User: Here is the target, a DUF503 domain-containing protein from Actinomycetota: MRHRPLRLPGSQGRGRDRDLRRARDPTDVGHLHVALRLPACHSLKEKRALIKPILDGARRRYQVAAAEVGYQDKWQRAELGFAAVAGSARHVTDVLQSVERFVWSFPEVEVLETSSGFVDA
And here is the starting nanobody: QVQLVESGGGLVQAGGSLRLSCAASGATRPFDVMTWFRQAPGKEREFVAAVITDVGITTYLPSVKGRFTISRDNAKNTVYLQMSSLKPEDTAVYYCGGIVLYSSSGGRPEPYWGQGTQVTVSS
Where do they meet?

Reply: Mainly on the target's strands. In the nanobody's CDR3, L101 lies against target A65, A66, A67, G81 and F82, while P109 and P111 reach H31 and V119. CDR2 covers target V64, A65 and V85 and extends to R59, on a helix. Numbering is sequential along each chain, not an antibody scheme. Every structure and binding effect described here is a computational prediction, not a measurement.

User: What happens with L101Y and Y102F together, in CDR3?

Reply: The variant is predicted to bind far more weakly than the start. L101 originally rests among small, nonpolar target residues, and Y102 only grazes target V69. The variant has no reliable modelled placement, so its contacts are unknown, and this pair alone cannot show which mutation is responsible.

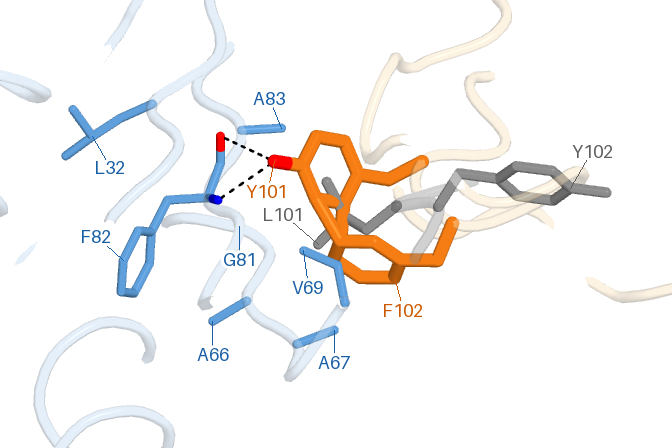
L101Y and Y102F near target A67, V69 and F82, with old side chains gray, new ones orange and target residues blue. Here and below, any dashes link polar atoms that lie close in one sampled model; the text counts only contacts that most of the models share.

User: And Y102P?

Reply: The predicted effect is neutral. Proline sits more firmly against target V69 than tyrosine does. The binder shifts, bringing its F47 onto target V85, A86 and G87 while its T59 leaves V85. The aromatic ring seems dispensable here, and the start remains the best design so far.

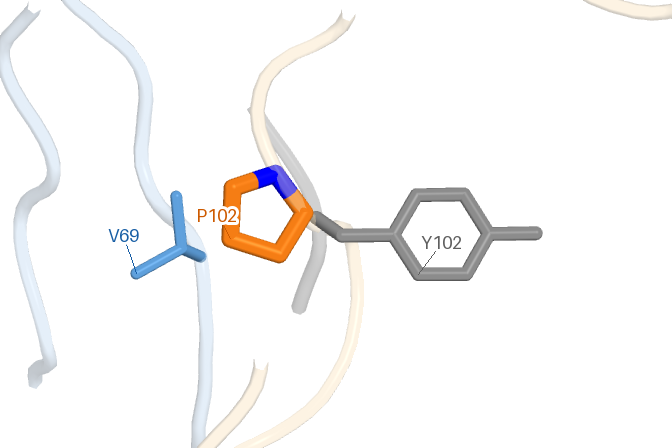
Y102P beside target V69.

User: What about D54M, in CDR2?

Reply: It is expected to neither help nor hurt. The aspartate's salt bridge with target R59 gives way to methionine lying against that arginine, and binder F47 loses target D28 as the pose moves. Nonpolar contact may make up for the lost charge pair. The mutation is not kept.

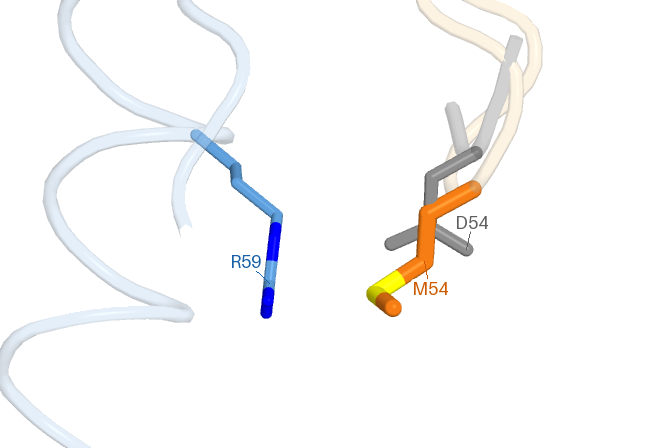
D54M beside target R59.

User: How does L101Y do alone?

Reply: It is expected to hurt badly. The leucine's fit against target A65, A66, A67, G81 and F82 is replaced by no dependable pose at all. This mutation is therefore enough to cause a large predicted loss, probably because the patch cannot accommodate a long, rigid ring with a polar tip.

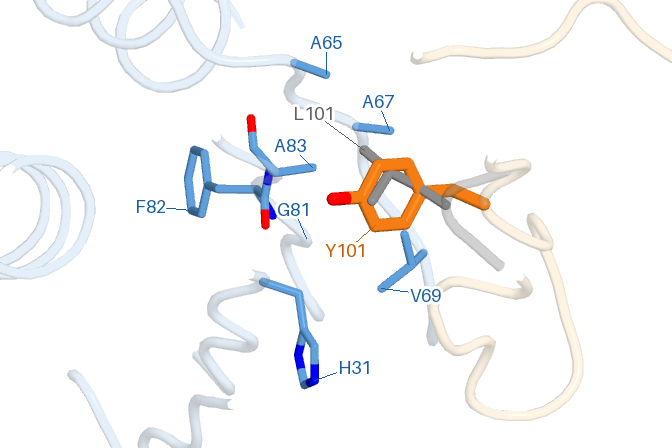
L101Y near target A65, A67, G81 and F82.

User: What do I52H and I57D do in CDR2?

Reply: Their predicted effect is strongly negative. Originally I52 covers target V64 and A65, and I57 leans on Q63. The variant cannot be placed with confidence. Swapping both isoleucines for polar residues plausibly removes useful hydrophobic contact, though their separate shares are unknown.

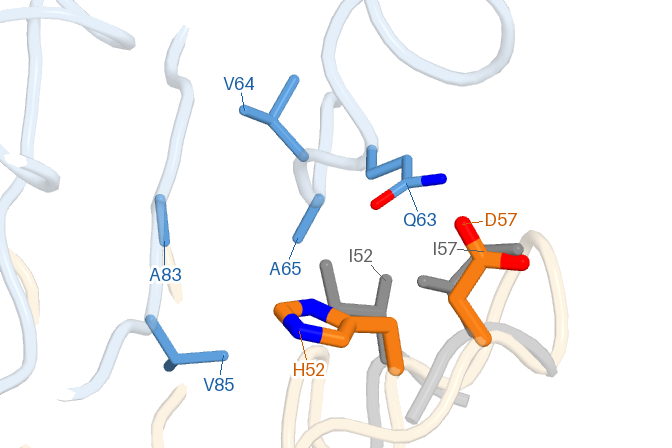
I52H and I57D near target Q63, V64 and A65, with the variant laid onto the earlier design's pose.

User: How about I52Q with Y102R?

Reply: This variant is predicted to bind worse. Q52 still touches target V64 and A65 and adds hydrogen bonds to the backbone of Q63 and V64. R102 meets target A67, where tyrosine brushed V69. The pose shifts, and binder F47 trades D28 for V85 and A86. The hydrogen bonds may not repay the cost of burying a polar group, but the arginine could also be responsible.

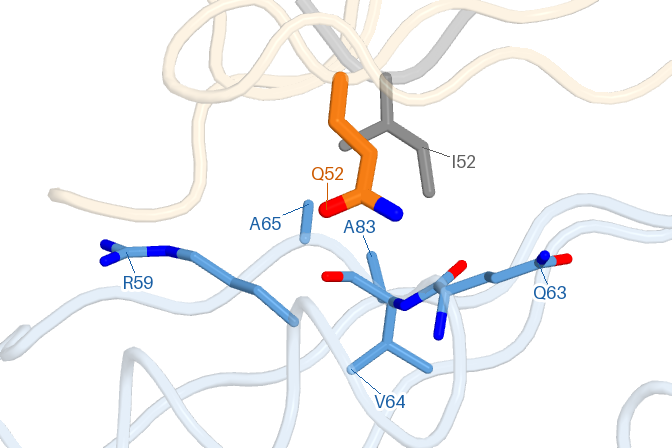
I52Q near target Q63, V64 and A65.

User: And L101Y paired with S104V?

Reply: It is predicted to bind much worse. Binder S104 has no lasting target contact at the start, whereas L101 is central, and again no trustworthy pose emerges. L101Y does the same alone, so all we learn about the valine is that it brings no rescue.

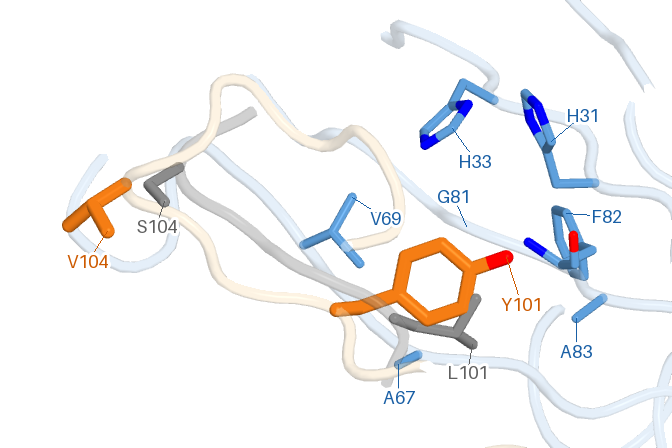
L101Y and S104V near target H33, A67, V69 and F82.

User: What does R108T do, further along CDR3?

Reply: Predicted binding is essentially unchanged. Arginine and threonine both just skim target H31, although binder F47 loses D28. Position 108 appears to contribute little in this pose, and the start is still the best design so far.

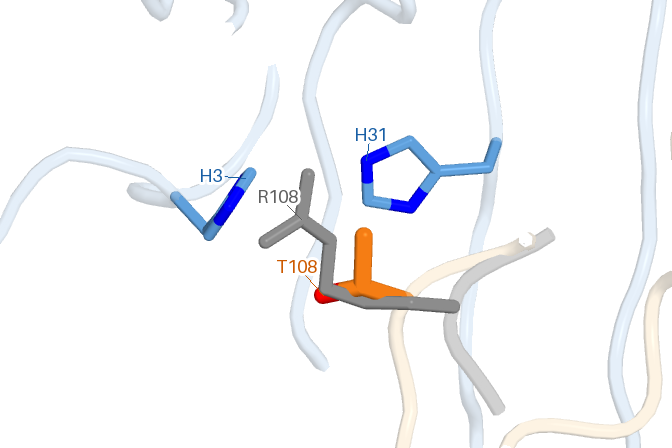
R108T near target H3 and H31.

User: What about P111R?

Reply: The predicted effect is negligible. Proline rests on target V119, whereas arginine lies against V29 and D120. With the pose shifted, binder F47 gains target V85 and Y102 gains Q72. The contacts are rearranged without evident benefit, so the mutation is dropped.

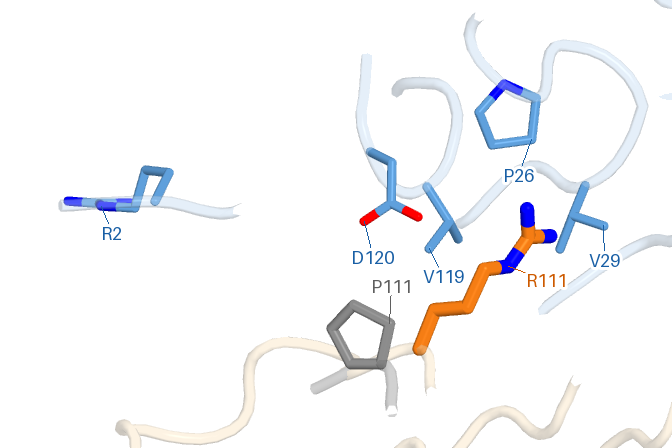
P111R near target V29, V119 and D120.

User: And P111L?

Reply: That is expected to help, and the variant becomes the best design so far. Leucine keeps the contact with target V119. The binder resettles so that framework F37 reaches target V85 and F47 reaches V85 and A86, while binder T59 leaves V85. A flexible hydrophobic side chain may suit V119 better than proline or arginine, though the gain could also come through the framework.

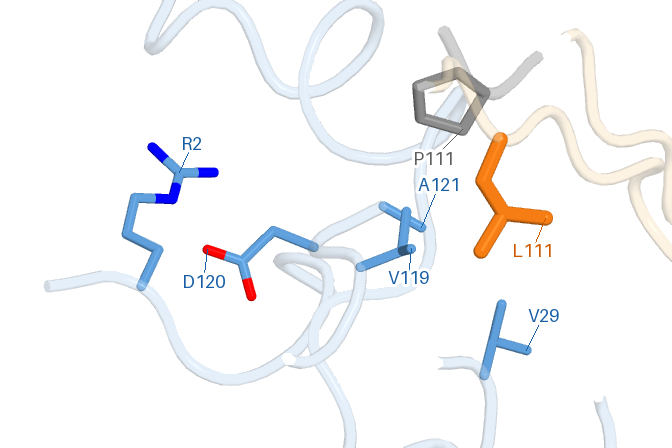
P111L near target V29, V119 and A121.

User: What comes of adding V33I, in CDR1, and R108K?

Reply: The variant is predicted to bind more tightly than P111L alone, so both mutations are carried forward. Binder V33 scarcely reaches target A65 and V85, but I33 sits against both and also A83. Neither arginine nor lysine at 108 holds a steady contact here. Better filling by the extra methylene is the likelier explanation, although no variant separates the two mutations.

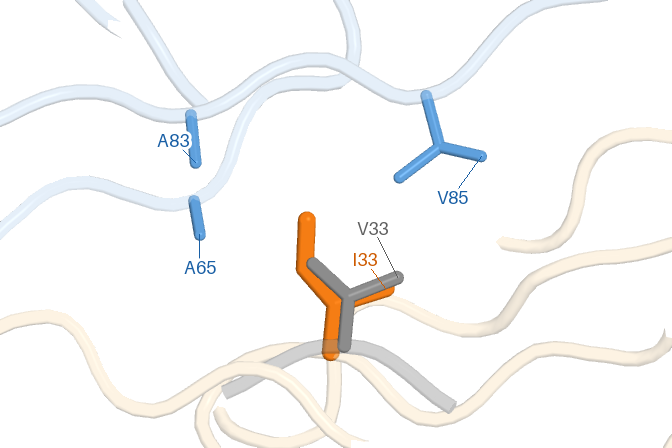
V33I near target A65, A83 and V85.

User: How does P109I fare on that background?

Reply: Its predicted effect is positive, making this the best design so far. Proline touches target H31, while isoleucine spans H31 and V119. As the pose shifts, binder Y102 and S104 gain backbone hydrogen bonds to target H33 and E79 respectively, and S103 meets V69, although L101 leaves A66 and A67. Broader hydrophobic contact and a loop freed from proline's constraint may both contribute.

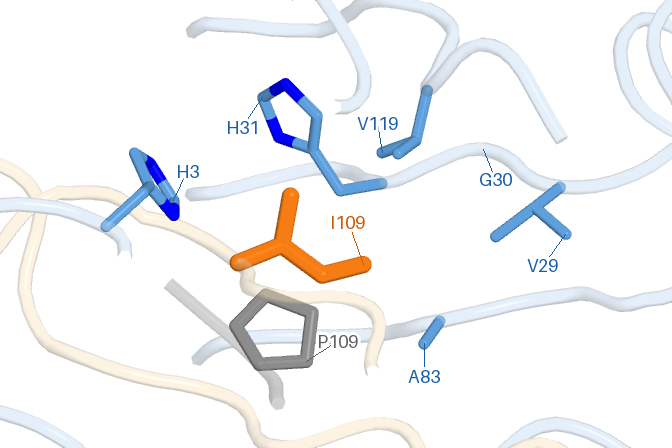
P109I near target H31 and V119.

User: What about I33Y with S104D?

Reply: The pair is expected to hurt severely. Y33 keeps the isoleucine's partners, adds target V64 and A84, and hydrogen-bonds to the backbone of Q63. D104 loses the serine's hydrogen bonds to target E79 and pairs with V69 backbone to backbone. The pose moves, breaking the bond from binder Y102 to target H33. The bulky ring may displace the binder, or aspartate may be repelled by E79. Either way, more contact at 33 does not ensure a better design.

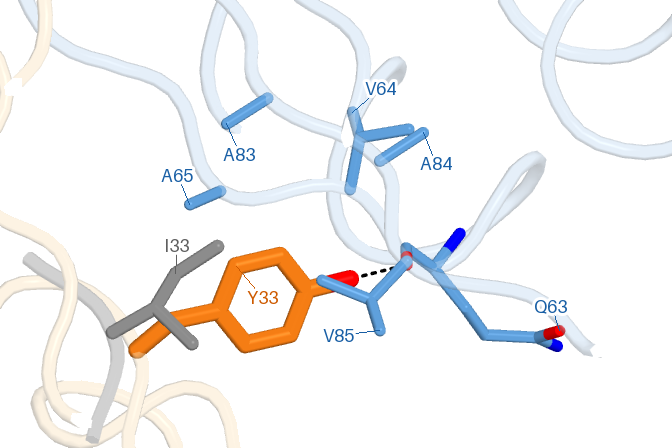
I33Y near target Q63, A65, A83 and V85.

User: And G107L, in CDR3?

Reply: It is predicted to bind about as well as the best design so far. Neither residue holds a steady target contact. In the shifted pose, binder E110 forms a salt bridge with target R14 and S104 meets H33, while S103 leaves V69 and K108 leaves H33. These changes seem to cancel, and glycine stays.

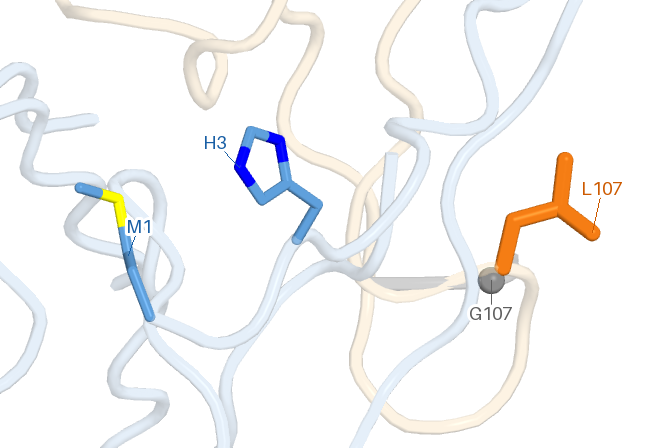
G107L near target M1 and H3.

User: What does E110T do?

Reply: It is expected to make no real difference. Glutamate lies against target H3, and threonine, after a shift in pose, lies against R14. Both partners are near the target's N-terminus, which may be too adaptable to favor either side chain. E110 is retained.

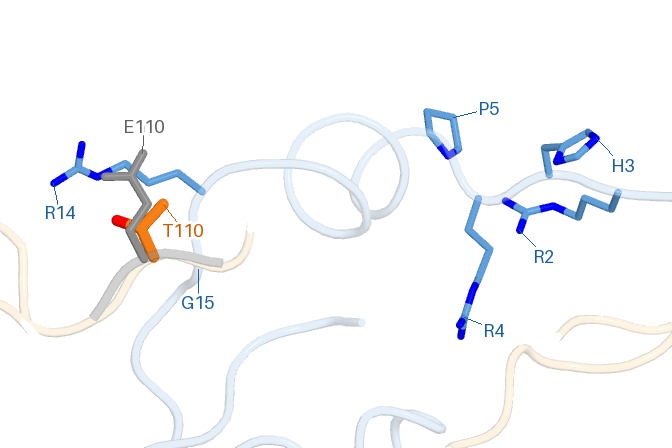
E110T near target H3 and R14.

User: How about T59P, in the binder's CDR2?

Reply: Here the predicted effect is neutral. Threonine rests against target Q63, which proline only brushes, while a shift brings binder D54 against target R59. The threonine's contact appears to matter little, but proline offers no advantage and is not kept.

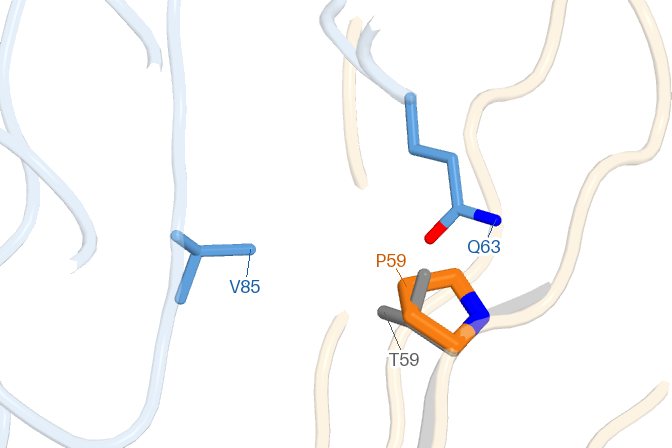
T59P near target Q63 and V85.

User: And I57T together with S103I?

Reply: That variant is predicted to bind far more weakly than the best design so far. I57 lies against target R60 and Q63, but the smaller threonine only grazes R59 and Q63. I103 touches target V69, as serine does. The pose shifts, and despite some new contacts, binder I52 loses A65, L101 loses F82 and Y102 loses its hydrogen bond to H33. Weakened hydrophobic contact at 57 would fit the I57D variant too, but neither variant isolates that position, and I103 may disturb CDR3.

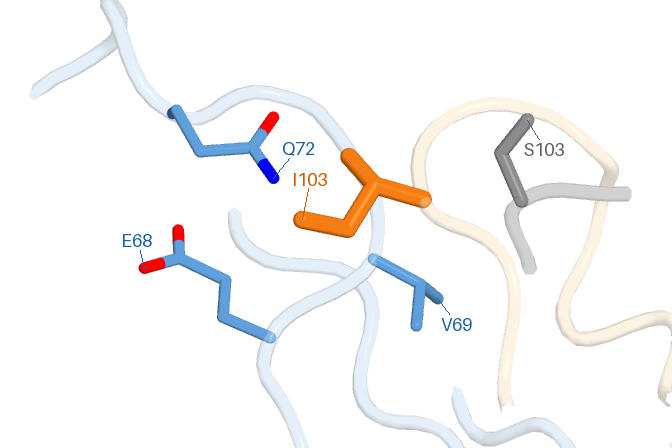
S103I near target E68, V69 and Q72, with the old binder laid onto the new pose.

User: Which design comes out best overall?

Reply: The one carrying V33I, R108K, P109I and P111L: QVQLVESGGGLVQAGGSLRLSCAASGATRPFDIMTWFRQAPGKEREFVAAVITDVGITTYLPSVKGRFTISRDNAKNTVYLQMSSLKPEDTAVYYCGGIVLYSSSGGKIELYWGQGTQVTVSS
It is predicted to bind far better than the start, with a confidently modelled interface. In this complex, binder K108 forms a salt bridge with target D17 and hydrogen bonds with H33 and S115, contacts not evident when the lysine is introduced.

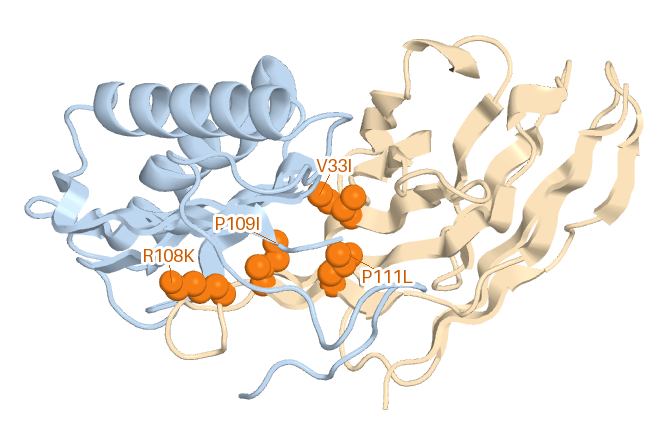
The whole final complex, with the target pale blue, the binder pale orange and side chains that differ from the start as orange spheres.

User: So what does this target want from a binder?

Reply: The predictions favor medium-sized aliphatic side chains across its strands. That means leucine at binder 101 over target A65, G81, F82 and A83, and isoleucine at 109 with leucine at 111 around V119. Isoleucine also appears to suit 33, 52 and 57, though that evidence comes from paired mutations. Framework F37 and F47 add aromatic cover over target V85.

The best design's polar contacts include binder S104 with target E79, the backbone bond from Y102 to H33, and salt bridges from R45 to D28 and K108 to D17. Binder 54, 59, 107 and 110 each tolerate the substitution tried, as do 102 and 108 in the starting design, so they look less demanding.

Above all, the predictions argue against tyrosine at 101. They also disfavor, less specifically, the combinations that put polar residues at 52 or 57, or tyrosine at 33 with aspartate at 104. Well-fitted hydrophobic contact appears to count for more here than an added hydrogen bond or salt bridge.